Q: The target is a PIN domain-containing protein from Euryarchaeota, and the binder is a nanobody. All structures and binding effects here are computed, none measured.
Target sequence: MIVLDASVIIDSLLPKMRDRYKKSSELLETVSKRGIAIHAPMILKIELASVLSRKKGANIVRRFVDELISEIELISEENLVVAAYNLAFEVKGRAVDLYYITATKLTGSILITNDKIMAKNANKCGVEAYYLIEEFDDVLKRIKEISELS
Starting nanobody: QVQLQQSGGGLVQAGGSLRLSCAASGRSYGTNYIGWFRQAPGKEREFVGGIRSINDETTYADSVRGRFTISRDDAKATVYLQMNSLKPEDTAVYYCATLRPFYTPDSLEGYKIWGQGTQVTVSS

This is the structural model for those sequences.
């Protein structure tokens, strides 16, 4: 299983980002074709809606976000908040980082992100995490290993 | 469920123009990216171009770039394929289809819901 954050999904929608777009869209297609489950904390829905609503009206954004998250196993905050709160005393990280790190621990997943700070904070917590942009080949190798163990 | 109803098409002389329409009905969740494909007799279905609703980004196959234009009318839930400077080699059945999340636009296997097809015939 894997955990993805909003940065990977957003970059996969923006062809003008070139390298970020190519790596993110290739990752997402690979995960989907291999049937690997994608998990994320519920805050992902809010992050996507917030970023995407800057360009389009609410009805289009709502439909688009609903379609994206239909492919993702969202973890409610009630299942994460206590562990994320306790983690805040072990690692100096942003609140959103703690939710993603906790979700990754809870599901026994790996964390893949285009946010270098989130990846760094996750590794400090003993979570297997990758900054996709600089570690793309390692991530693809790891994805193939995960799908072969299923 | 989403249904895709195609319209337009027909017979046109080389150098002419046609506009194809692809209207989504039912639940609209699968219309966030609409791709256009074409299939000539005896050939495999090939990607022509498409449009993503959230950012209006369009993609075109090299064989049609500069001649074909894809646009959306959100109020009508309709995507258009404007075909200009048509050539006999553009003759095919044209299909619109919806792309699943996380597939790339030119990946045929990512398209689940297809329109019924529209014949375009370009005479010399």
């Amino acid at each position: 299983m894997i955990v993805l954050d909003a940065s990977v999904i957003i970059d996969s929608l923006l062809p003008k980002m070139r390298d970020r777009y190519k790596k993110s869209s290739e990752l997402l297609e690979t995960v989907s074709k291999r049937g690997i489950a994608i998990h994320a904390p519920m805050i992902l829905k809010i992050e996507l809606a917030s970023v995407l609503s800057r360009k389009k009206g609410a009805n289009i954004v709502r439909r688009f976000v609903d379609e994206l998250i239909s492919e993702i196993e969202l973890i409610s905050e009630e299942n994460l908040v206590v562990a994320a709160y306790n983690l805040a005393f072990e690692v100096k990280g942003r609140a959103v980082d703690l939710y993603y790190i906790t979700a990754t621990k809870l599901t026994g997943s790996i964390l893949i992100t285009n946010d270098k700070i989130m990846a760094k904070n996750a590794n400090k917590c003993g979570v297997e995490a990758y900054y996709l942009i600089e570690e793309f080949d390692d991530v693809l190798k790891r994805i193939k290993e995960i799908s072969e163990l299923s | 469920q989403v249904q895709l109803q195609q319209s337009g098409g027909g017979l046109v002389q080389a150098g002419g123009s046609l506009r194809l329409s692809c209207a989504a009905s039912g639940r609209s969740y699968g219309t966030n990216y609409i791709g256009w494909f074409r299939q000539a007799p005896g050939k495999e279905r090939e990607f022509v171009g498409g449009i993503r609703s959230i950012n209006d980004e369009t993609t075109y196959a090299d064989s049609v770039r500069g001649r074909f234009t894809i646009s959306r009318d959100d109020a009508k839930a309709t995507v258009y394929l404007q075909m200009n400077s048509l050539k006999p080699e553009d003759t095919a059945v044209y299909y619109c289809a919806t792309l699943r999340p996380f597939y790339t636009p030119d990946s045929l296997e990512g398209y689940k819901i297809w329109g019924q097809g529209t014949q375009v015939t370009v005479s010399s």
The first round makes two mutations in the binder, G30S in CDR1 and R52K in CDR2. True or false: G30S/R52K would boost the binder's predicted affinity for the target?

A: False; predicted affinity goes down, and the start remains the incumbent. Arg52 rests against the target's Leu13 and Phe64, while Lys52 loses both and only grazes the target's Tyr21. Nearby, the binder's Ile54 gives up Leu52 and Val61. Ser30 does gain contact with the target's Arg63. Lysine keeps the positive charge, so charge alone probably doesn't replace what arginine does here, though the two mutations came together.

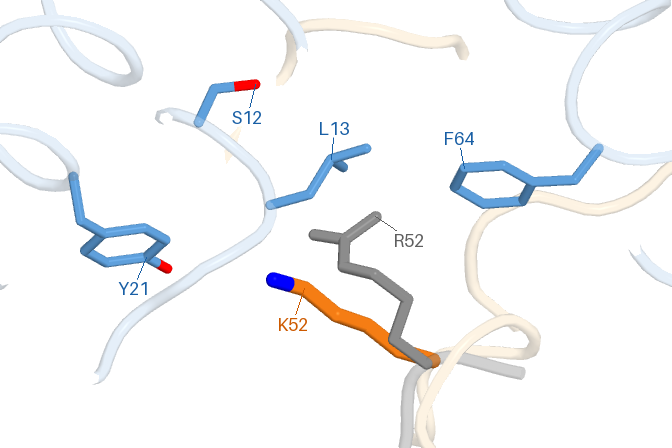
Close-up of R52K near target residues Ser12, Leu13, Tyr21 and Phe64, with the old side chain gray, the new one orange and the target blue. Here and below, any dashes link polar atoms that lie close in one sampled model; only those that persist from model to model count as bonds in the text.

Q: The next round pairs S28G with Y29H, neighbors in the binder's CDR1. Describe the change in predicted affinity resulting from S28G/Y29H.

A: Predicted affinity rises, and the pair is carried forward as the new incumbent. Position 28 has no steady contact with the target before or after. Tyr29 lies against the target's Arg63; His29 turns to the target's Glu67 instead. A likely reason is that histidine, which is polar and can carry a positive charge, suits an acidic neighbor better than tyrosine does. What the glycine contributes can't be separated out.

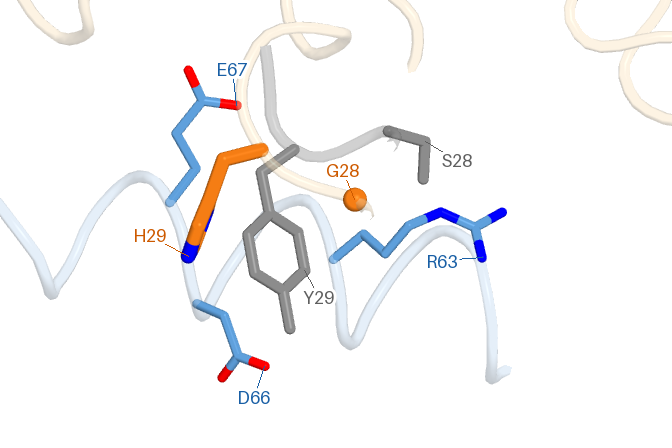
Close-up of Y29H and S28G near target residues Arg63, Asp66 and Glu67.

Q: Now T31D in CDR1 and I54V in CDR2. If T31D/I54V were the only difference from the incumbent, would predicted binding remain the same?

A: No, it would be expected to increase, so both mutations join the incumbent. Thr31 merely brushes the target's Glu67, whereas Asp31 forms a salt bridge with the target's Arg63. Val54 is a little smaller than Ile54: it keeps the target's Leu52, Val61 and Phe64 but lets go of Lys56. The backbone of the binder's Ser53 now hydrogen-bonds to that lysine. There are costs in CDR3, where Phe102 loses Ile9 and Thr104 loses its backbone bond to Glu29. The new pairing of opposite charges is the most plausible source of the gain.

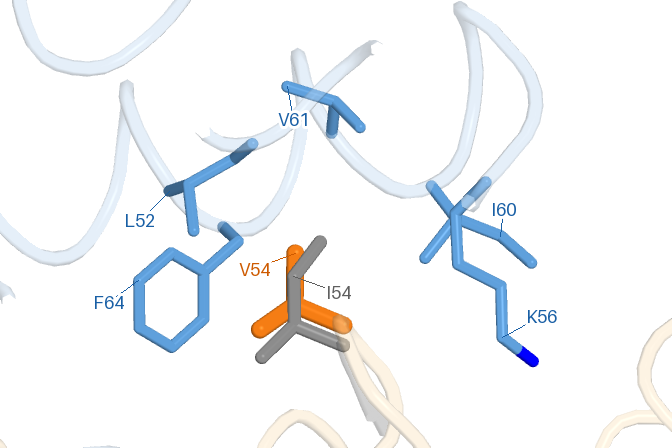
Close-up of I54V near target residues Leu52, Lys56, Ile60, Val61 and Phe64.

Q: The following round combines N32G in CDR1 with N55D in CDR2. Does the N32G/N55D variant weaken or strengthen the predicted association of the binder with the target?

A: It strengthens it, by prediction, and becomes the incumbent. Asn32 touches the target's Phe64 and hydrogen-bonds to Glu67; Gly32 has no side chain to do either, but its backbone bonds to Glu67, and so does that of the binder's Gly30. Asn55 gives up its bond to the backbone of the target's Leu13, which the binder's Arg52 takes over. Asp55 sits loosely by the target's Lys55 and Lys56, where a negative charge is probably welcome. The two contributions remain entangled.

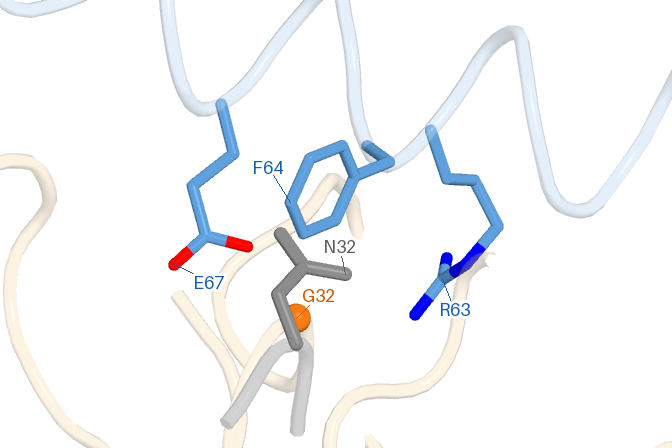
Close-up of N32G near target residues Arg63, Phe64 and Glu67.

Q: Next come S53V in CDR2 and R100A in CDR3. True or false: S53V/R100A would boost the binder's predicted affinity for the target?

A: False; predicted affinity drops a long way, and the incumbent stands. Val53 keeps the backbone hydrogen bond to the target's Lys56 that Ser53 makes. Arg100 is a different story: it packs on the target's Glu71 and forms a salt bridge with it, and Ala100 reaches nothing steadily. Losing that charge pair is the likelier cause, though the valine can't be cleared while the two are tested together.

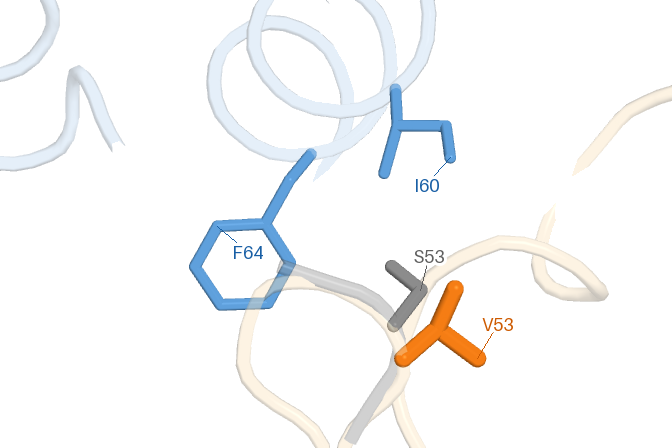
Close-up of S53V near target residues Ile60 and Phe64.

Q: This round changes D55T in CDR2 and Y103I in CDR3. Describe the change in predicted affinity resulting from D55T/Y103I.

A: Predicted affinity falls, and the incumbent is unchanged. Tyr103 lies across the target's Glu29, Ser32 and Lys33, and Ile103 holds only Lys33. Thr55 leaves the two lysines for a light touch on the target's Leu13 and Leu14. Some contacts appear, including a hydrogen bond from the binder's Arg100 to Ser32, but Arg52 loses its bond to Leu13. Isoleucine is smaller than tyrosine and has no aromatic ring or hydroxyl, which probably suits this polar stretch less well.

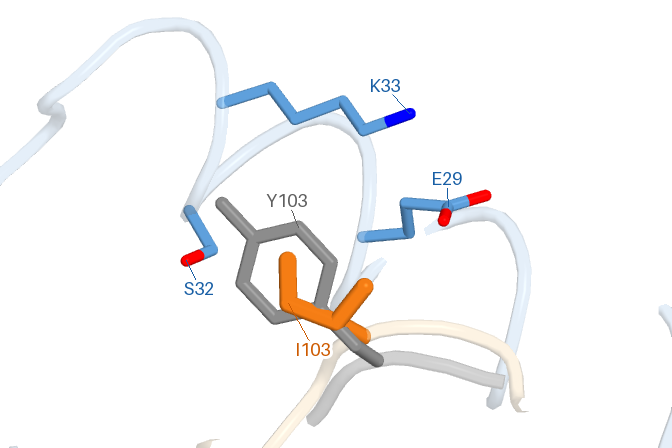
Close-up of Y103I near target residues Glu29, Ser32 and Lys33.

Q: Two lysines now enter CDR3: P101K and T104K. If P101K/T104K were the only difference from the incumbent, would predicted binding remain the same?

A: No, it would be expected to decrease, and by a large margin; the incumbent stays. Locally this looks surprising. Lys101 still packs on the target's Glu67, Leu68 and Glu71, as Pro101 does. Lys104 keeps the backbone bond to the target's Glu29 and adds a salt bridge with Glu26, though Thr104's side-chain bond to Glu29 goes. Farther away, the binder's His29 loses Asp66 and Glu67, and Gly28 loses its backbone bond to Arg63. Those losses may matter, but the contacts don't fully account for so large a fall.

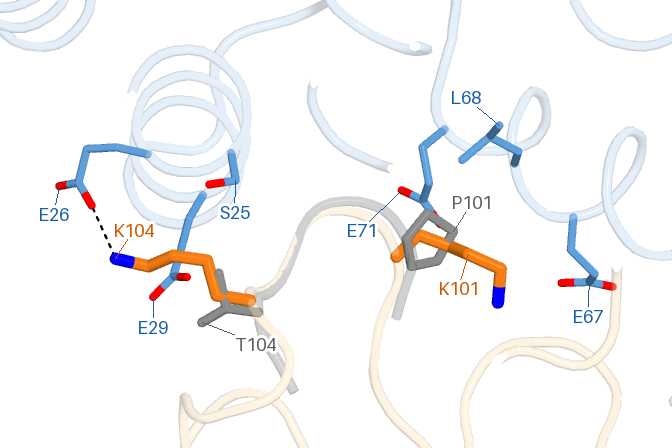
Close-up of P101K and T104K near target residues Ser25, Glu26, Glu29, Glu67, Leu68 and Glu71.

Q: Staying in CDR3, the next pair is P101A and F102D. Does the P101A/F102D variant weaken or strengthen the predicted association of the binder with the target?

A: It weakens it greatly, by prediction, and is not carried forward. The model can't place this variant reliably, so its new contacts can't be read. What is at stake is clear from the incumbent: Phe102 packs on the target's Ile9, Leu28, Ile38, Glu71 and Ile72, and its backbone pairs with that of Glu29. A negatively charged aspartate is probably a poor guest among so many oily side chains. Any share due to Ala101 is unknown.

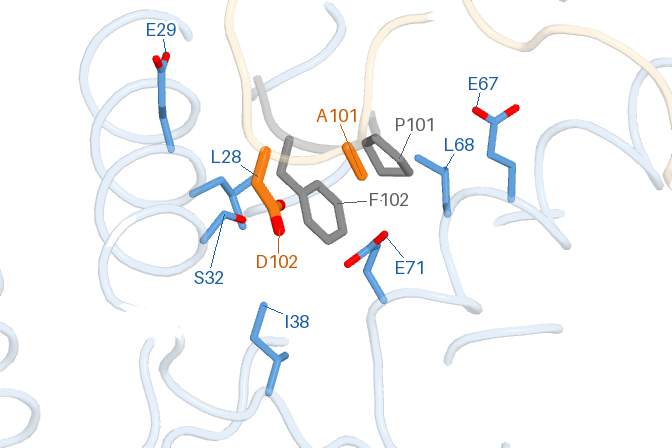
Close-up of F102D and P101A, laid onto the earlier design's pose, near target residues Leu28, Glu29, Ser32, Ile38, Glu67, Leu68 and Glu71.

Q: The next round has E57V in CDR2 and T104Y in CDR3. True or false: E57V/T104Y would boost the binder's predicted affinity for the target?

A: False; predicted affinity stays about level, so the incumbent is kept. Glu57 only skims the target's Pro15, and Val57 touches nothing steadily. Tyr104 keeps the backbone bond to the target's Glu29, packs on Ser25 and Glu29, and hydrogen-bonds to the backbone of Glu26. In exchange, Thr104's side-chain bond to Glu29 disappears, as does the one from the binder's Ser107. Gains and losses seem to cancel.

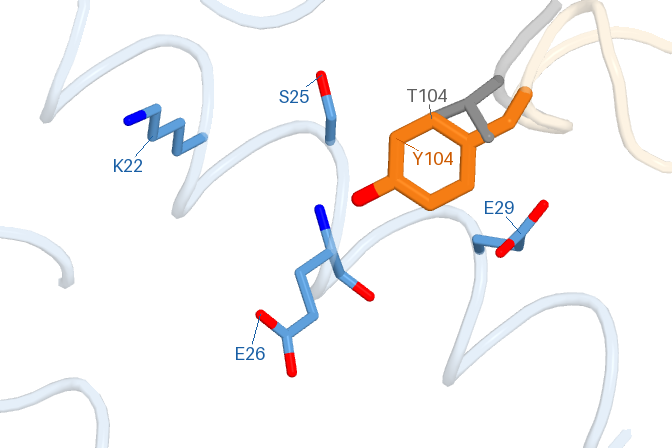
Close-up of T104Y near target residues Lys22, Ser25, Glu26 and Glu29.

Q: Now G28Q in CDR1 and F102W in CDR3. Describe the change in predicted affinity resulting from G28Q/F102W.

A: Predicted affinity falls, and the incumbent holds. Gly28 bonds through its backbone to the target's Arg63, while Gln28 just grazes that residue. Trp102 keeps most of what Phe102 has, including the backbone pairing with Glu29, but trades the target's Ile38 for Leu68. Tryptophan is aromatic yet bulkier, and may simply fit less well. Either mutation could be responsible.

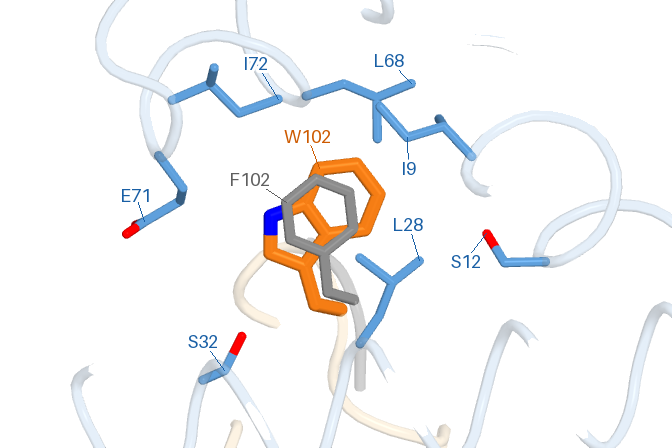
Close-up of F102W near target residues Ile9, Ser12, Leu28, Ser32, Leu68, Glu71 and Ile72.

Q: Next, D55Y in CDR2 with Y103F in CDR3. If D55Y/Y103F were the only difference from the incumbent, would predicted binding remain the same?

A: No, it would be expected to decrease sharply, and the incumbent remains. Yet Tyr55 packs on far more than Asp55 does, reaching the target's Leu13, Leu14, Leu52 and Lys55, and Phe103 keeps all three of Tyr103's partners. In CDR1, His29 swaps the target's Asp66 and Glu67 for Arg63, and Gly28 loses its backbone bond. Removing the negative charge beside the lysines may hurt, but the contacts don't settle the matter. Extra contact alone is clearly no guarantee of a better prediction.

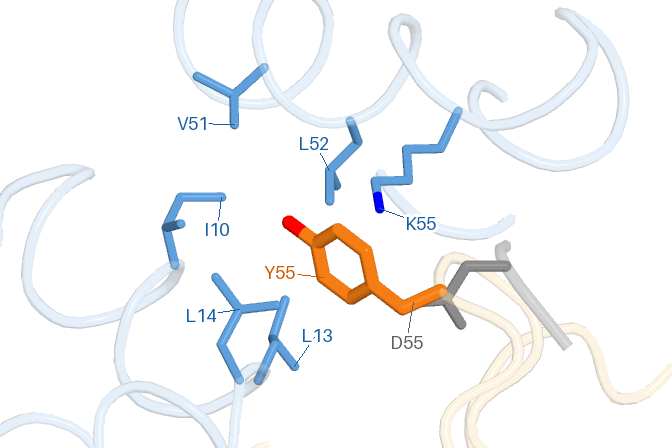
Close-up of D55Y near target residues Ile10, Leu13, Leu14, Val51, Leu52 and Lys55.

Q: F102W returns, this time with D56Y in CDR2. Does the D56Y/F102W variant weaken or strengthen the predicted association of the binder with the target?

A: It weakens it severely, by prediction, leaving the incumbent in place. Asp56 forms a salt bridge with the target's Lys56; Tyr56 has no steady contact. Trp102 fares worse than it does beside G28Q, losing the target's Ile9 and Ile38 as well as the backbone pairing with Glu29. The backbone bonds from the binder's Gly28 and Ser53 go too. The loss of an acid facing a lysine is a likely contributor, alongside the tryptophan.

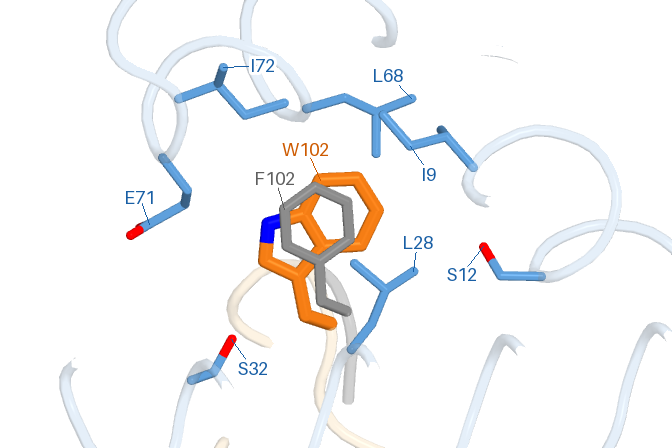
Close-up of F102W, from the round with D56Y, near target residues Ile9, Ser12, Leu28, Ser32, Leu68, Glu71 and Ile72.

Q: The same two positions change again, to D56E and F102L. True or false: D56E/F102L would boost the binder's predicted affinity for the target?

A: False; predicted affinity goes down steeply, and the incumbent stays. Glu56 retains the salt bridge with the target's Lys56 and packs on it as well. Leu102, by contrast, holds only the target's Leu28 and loses the backbone pairing with Glu29. Suspicion therefore falls on the leucine, which is oily but smaller than phenylalanine and not aromatic. The longer acid isn't tested by itself, so it isn't fully cleared.

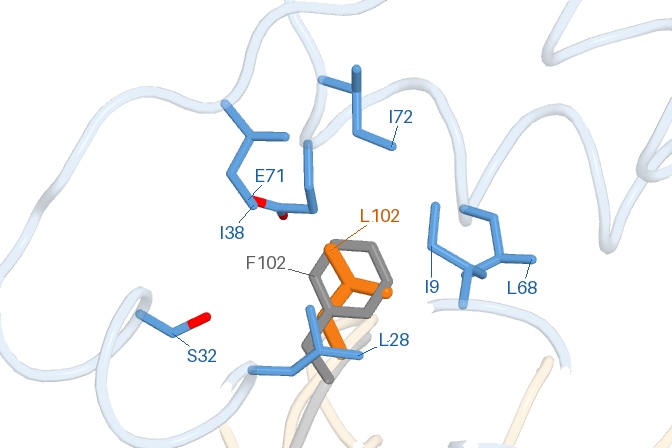
Close-up of F102L near target residues Ile9, Leu28, Ser32, Ile38, Leu68, Glu71 and Ile72.

Q: Two adjacent CDR3 residues change next: F102V and Y103P. Describe the change in predicted affinity resulting from F102V/Y103P.

A: Predicted affinity falls dramatically, and the incumbent is untouched. As with P101A/F102D, the modelled placement is too uncertain to read contacts from. The variant replaces two aromatic side chains that together cover the target from Ile9 to Lys33 and on to Ile72. Valine and proline are both much smaller, so lost packing is a reasonable inference, with no way to divide the blame.

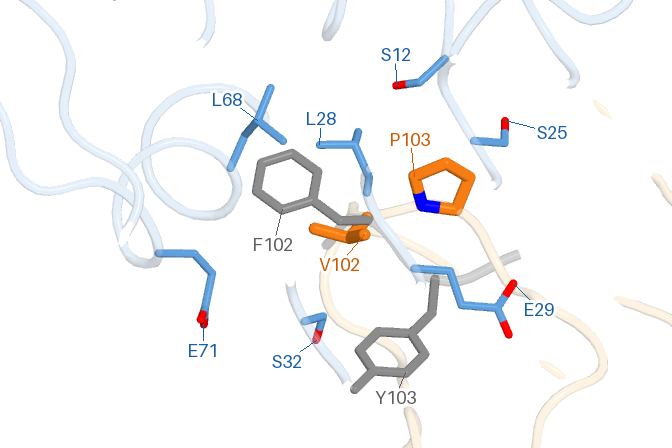
Close-up of F102V and Y103P near target residues Ser12, Ser25, Leu28, Glu29, Ser32, Leu68 and Glu71.

Q: Now P101Y and Y103F, on either side of Phe102. If P101Y/Y103F were the only difference from the incumbent, would predicted binding remain the same?

A: No, it would be expected to decrease by a wide margin, so the incumbent stands. Tyr101 exchanges the target's Glu71 for Phe64 and adds a hydrogen bond to Glu67. Phe103 again keeps Tyr103's partners. Meanwhile CDR1 loosens: Gly28 and Gly32 lose their backbone bonds to the target's Arg63 and Glu67, and His29 leaves Asp66. The larger side chain at 101 may be crowding its surroundings, but that is only a guess.

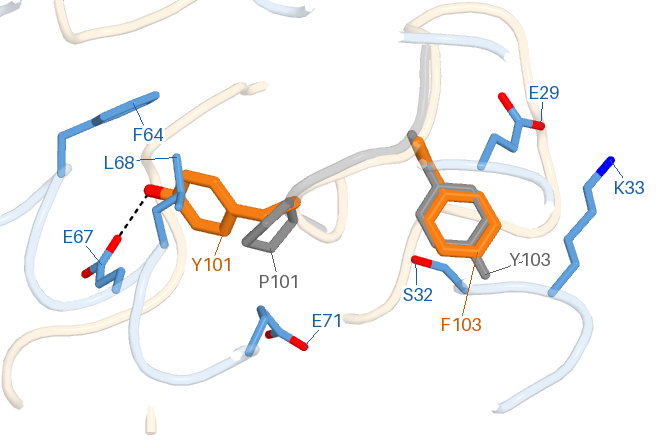
Close-up of P101Y and Y103F near target residues Glu29, Ser32, Lys33, Phe64, Glu67, Leu68 and Glu71.

Q: Then S53T in CDR2 and L99M in CDR3. Does the S53T/L99M variant weaken or strengthen the predicted association of the binder with the target?

A: It weakens it strongly, by prediction, and the incumbent is retained. Thr53 loses Ser53's backbone bond to the target's Lys56 and only skims Ile60 and Phe64. Met99 grazes the target's Glu67 just as Leu99 does. His29 and Gly28 again lose their CDR1 contacts. These are modest substitutions, and the contacts don't explain such a large drop.

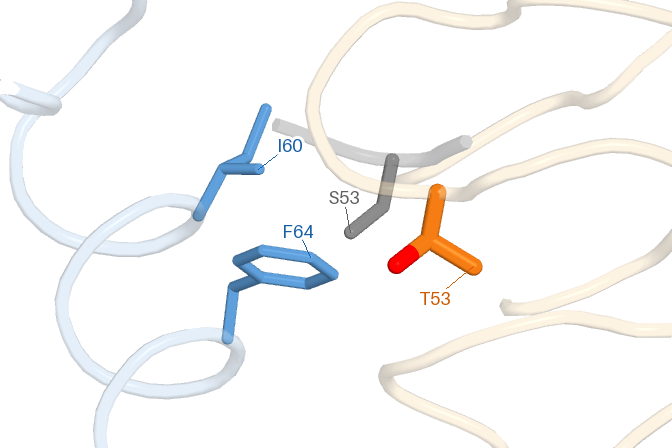
Close-up of S53T near target residues Ile60 and Phe64.

Q: Which design finishes as the overall best, and what does this target want from a binder?

A: The best is the incumbent set by N32G/N55D, which also carries S28G/Y29H and T31D/I54V. It is predicted to bind far better than the start.
Final nanobody: QVQLQQSGGGLVQAGGSLRLSCAASGRGHGDGYIGWFRQAPGKEREFVGGIRSVDDETTYADSVRGRFTISRDDAKATVYLQMNSLKPEDTAVYYCATLRPFYTPDSLEGYKIWGQGTQVTVSS

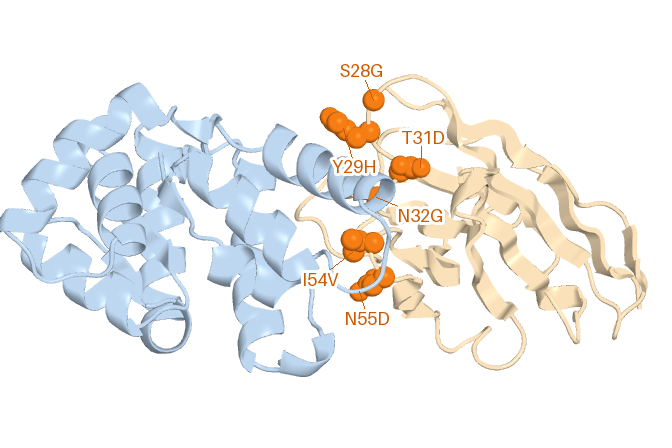
The whole final complex, with the target pale blue, the binder pale orange and the side chains that differ from the start shown as orange spheres.

The predictions favor a large, oily aromatic at the center of CDR3. Phe102 sits among the target's Ile9, Leu28, Ile38 and Ile72, and every pair that replaces it, with Trp, Leu, Val or Asp, loses. Beside it, Pro101 and Tyr103 are also best left alone, though their substitutes were always tested in pairs. Position 104 looks more forgiving, since tyrosine held level there.

Charges should answer the target's own. Arg100 faces Glu71, Asp31 faces Arg63, and an acid at 56 faces Lys56. Asp55 near the lysines also seems preferable to threonine or tyrosine. Arg52 appears better than lysine against Leu13 and Phe64.

In CDR1, small glycines at 28 and 32 meet the target through their backbones, and His29 lies by Asp66 and Glu67. Ser53 is worth keeping, as both pairs that change it fall far. The things to avoid are a charge or a shrunken side chain at 102, the loss of a salt bridge, and bulk added merely to gain contact.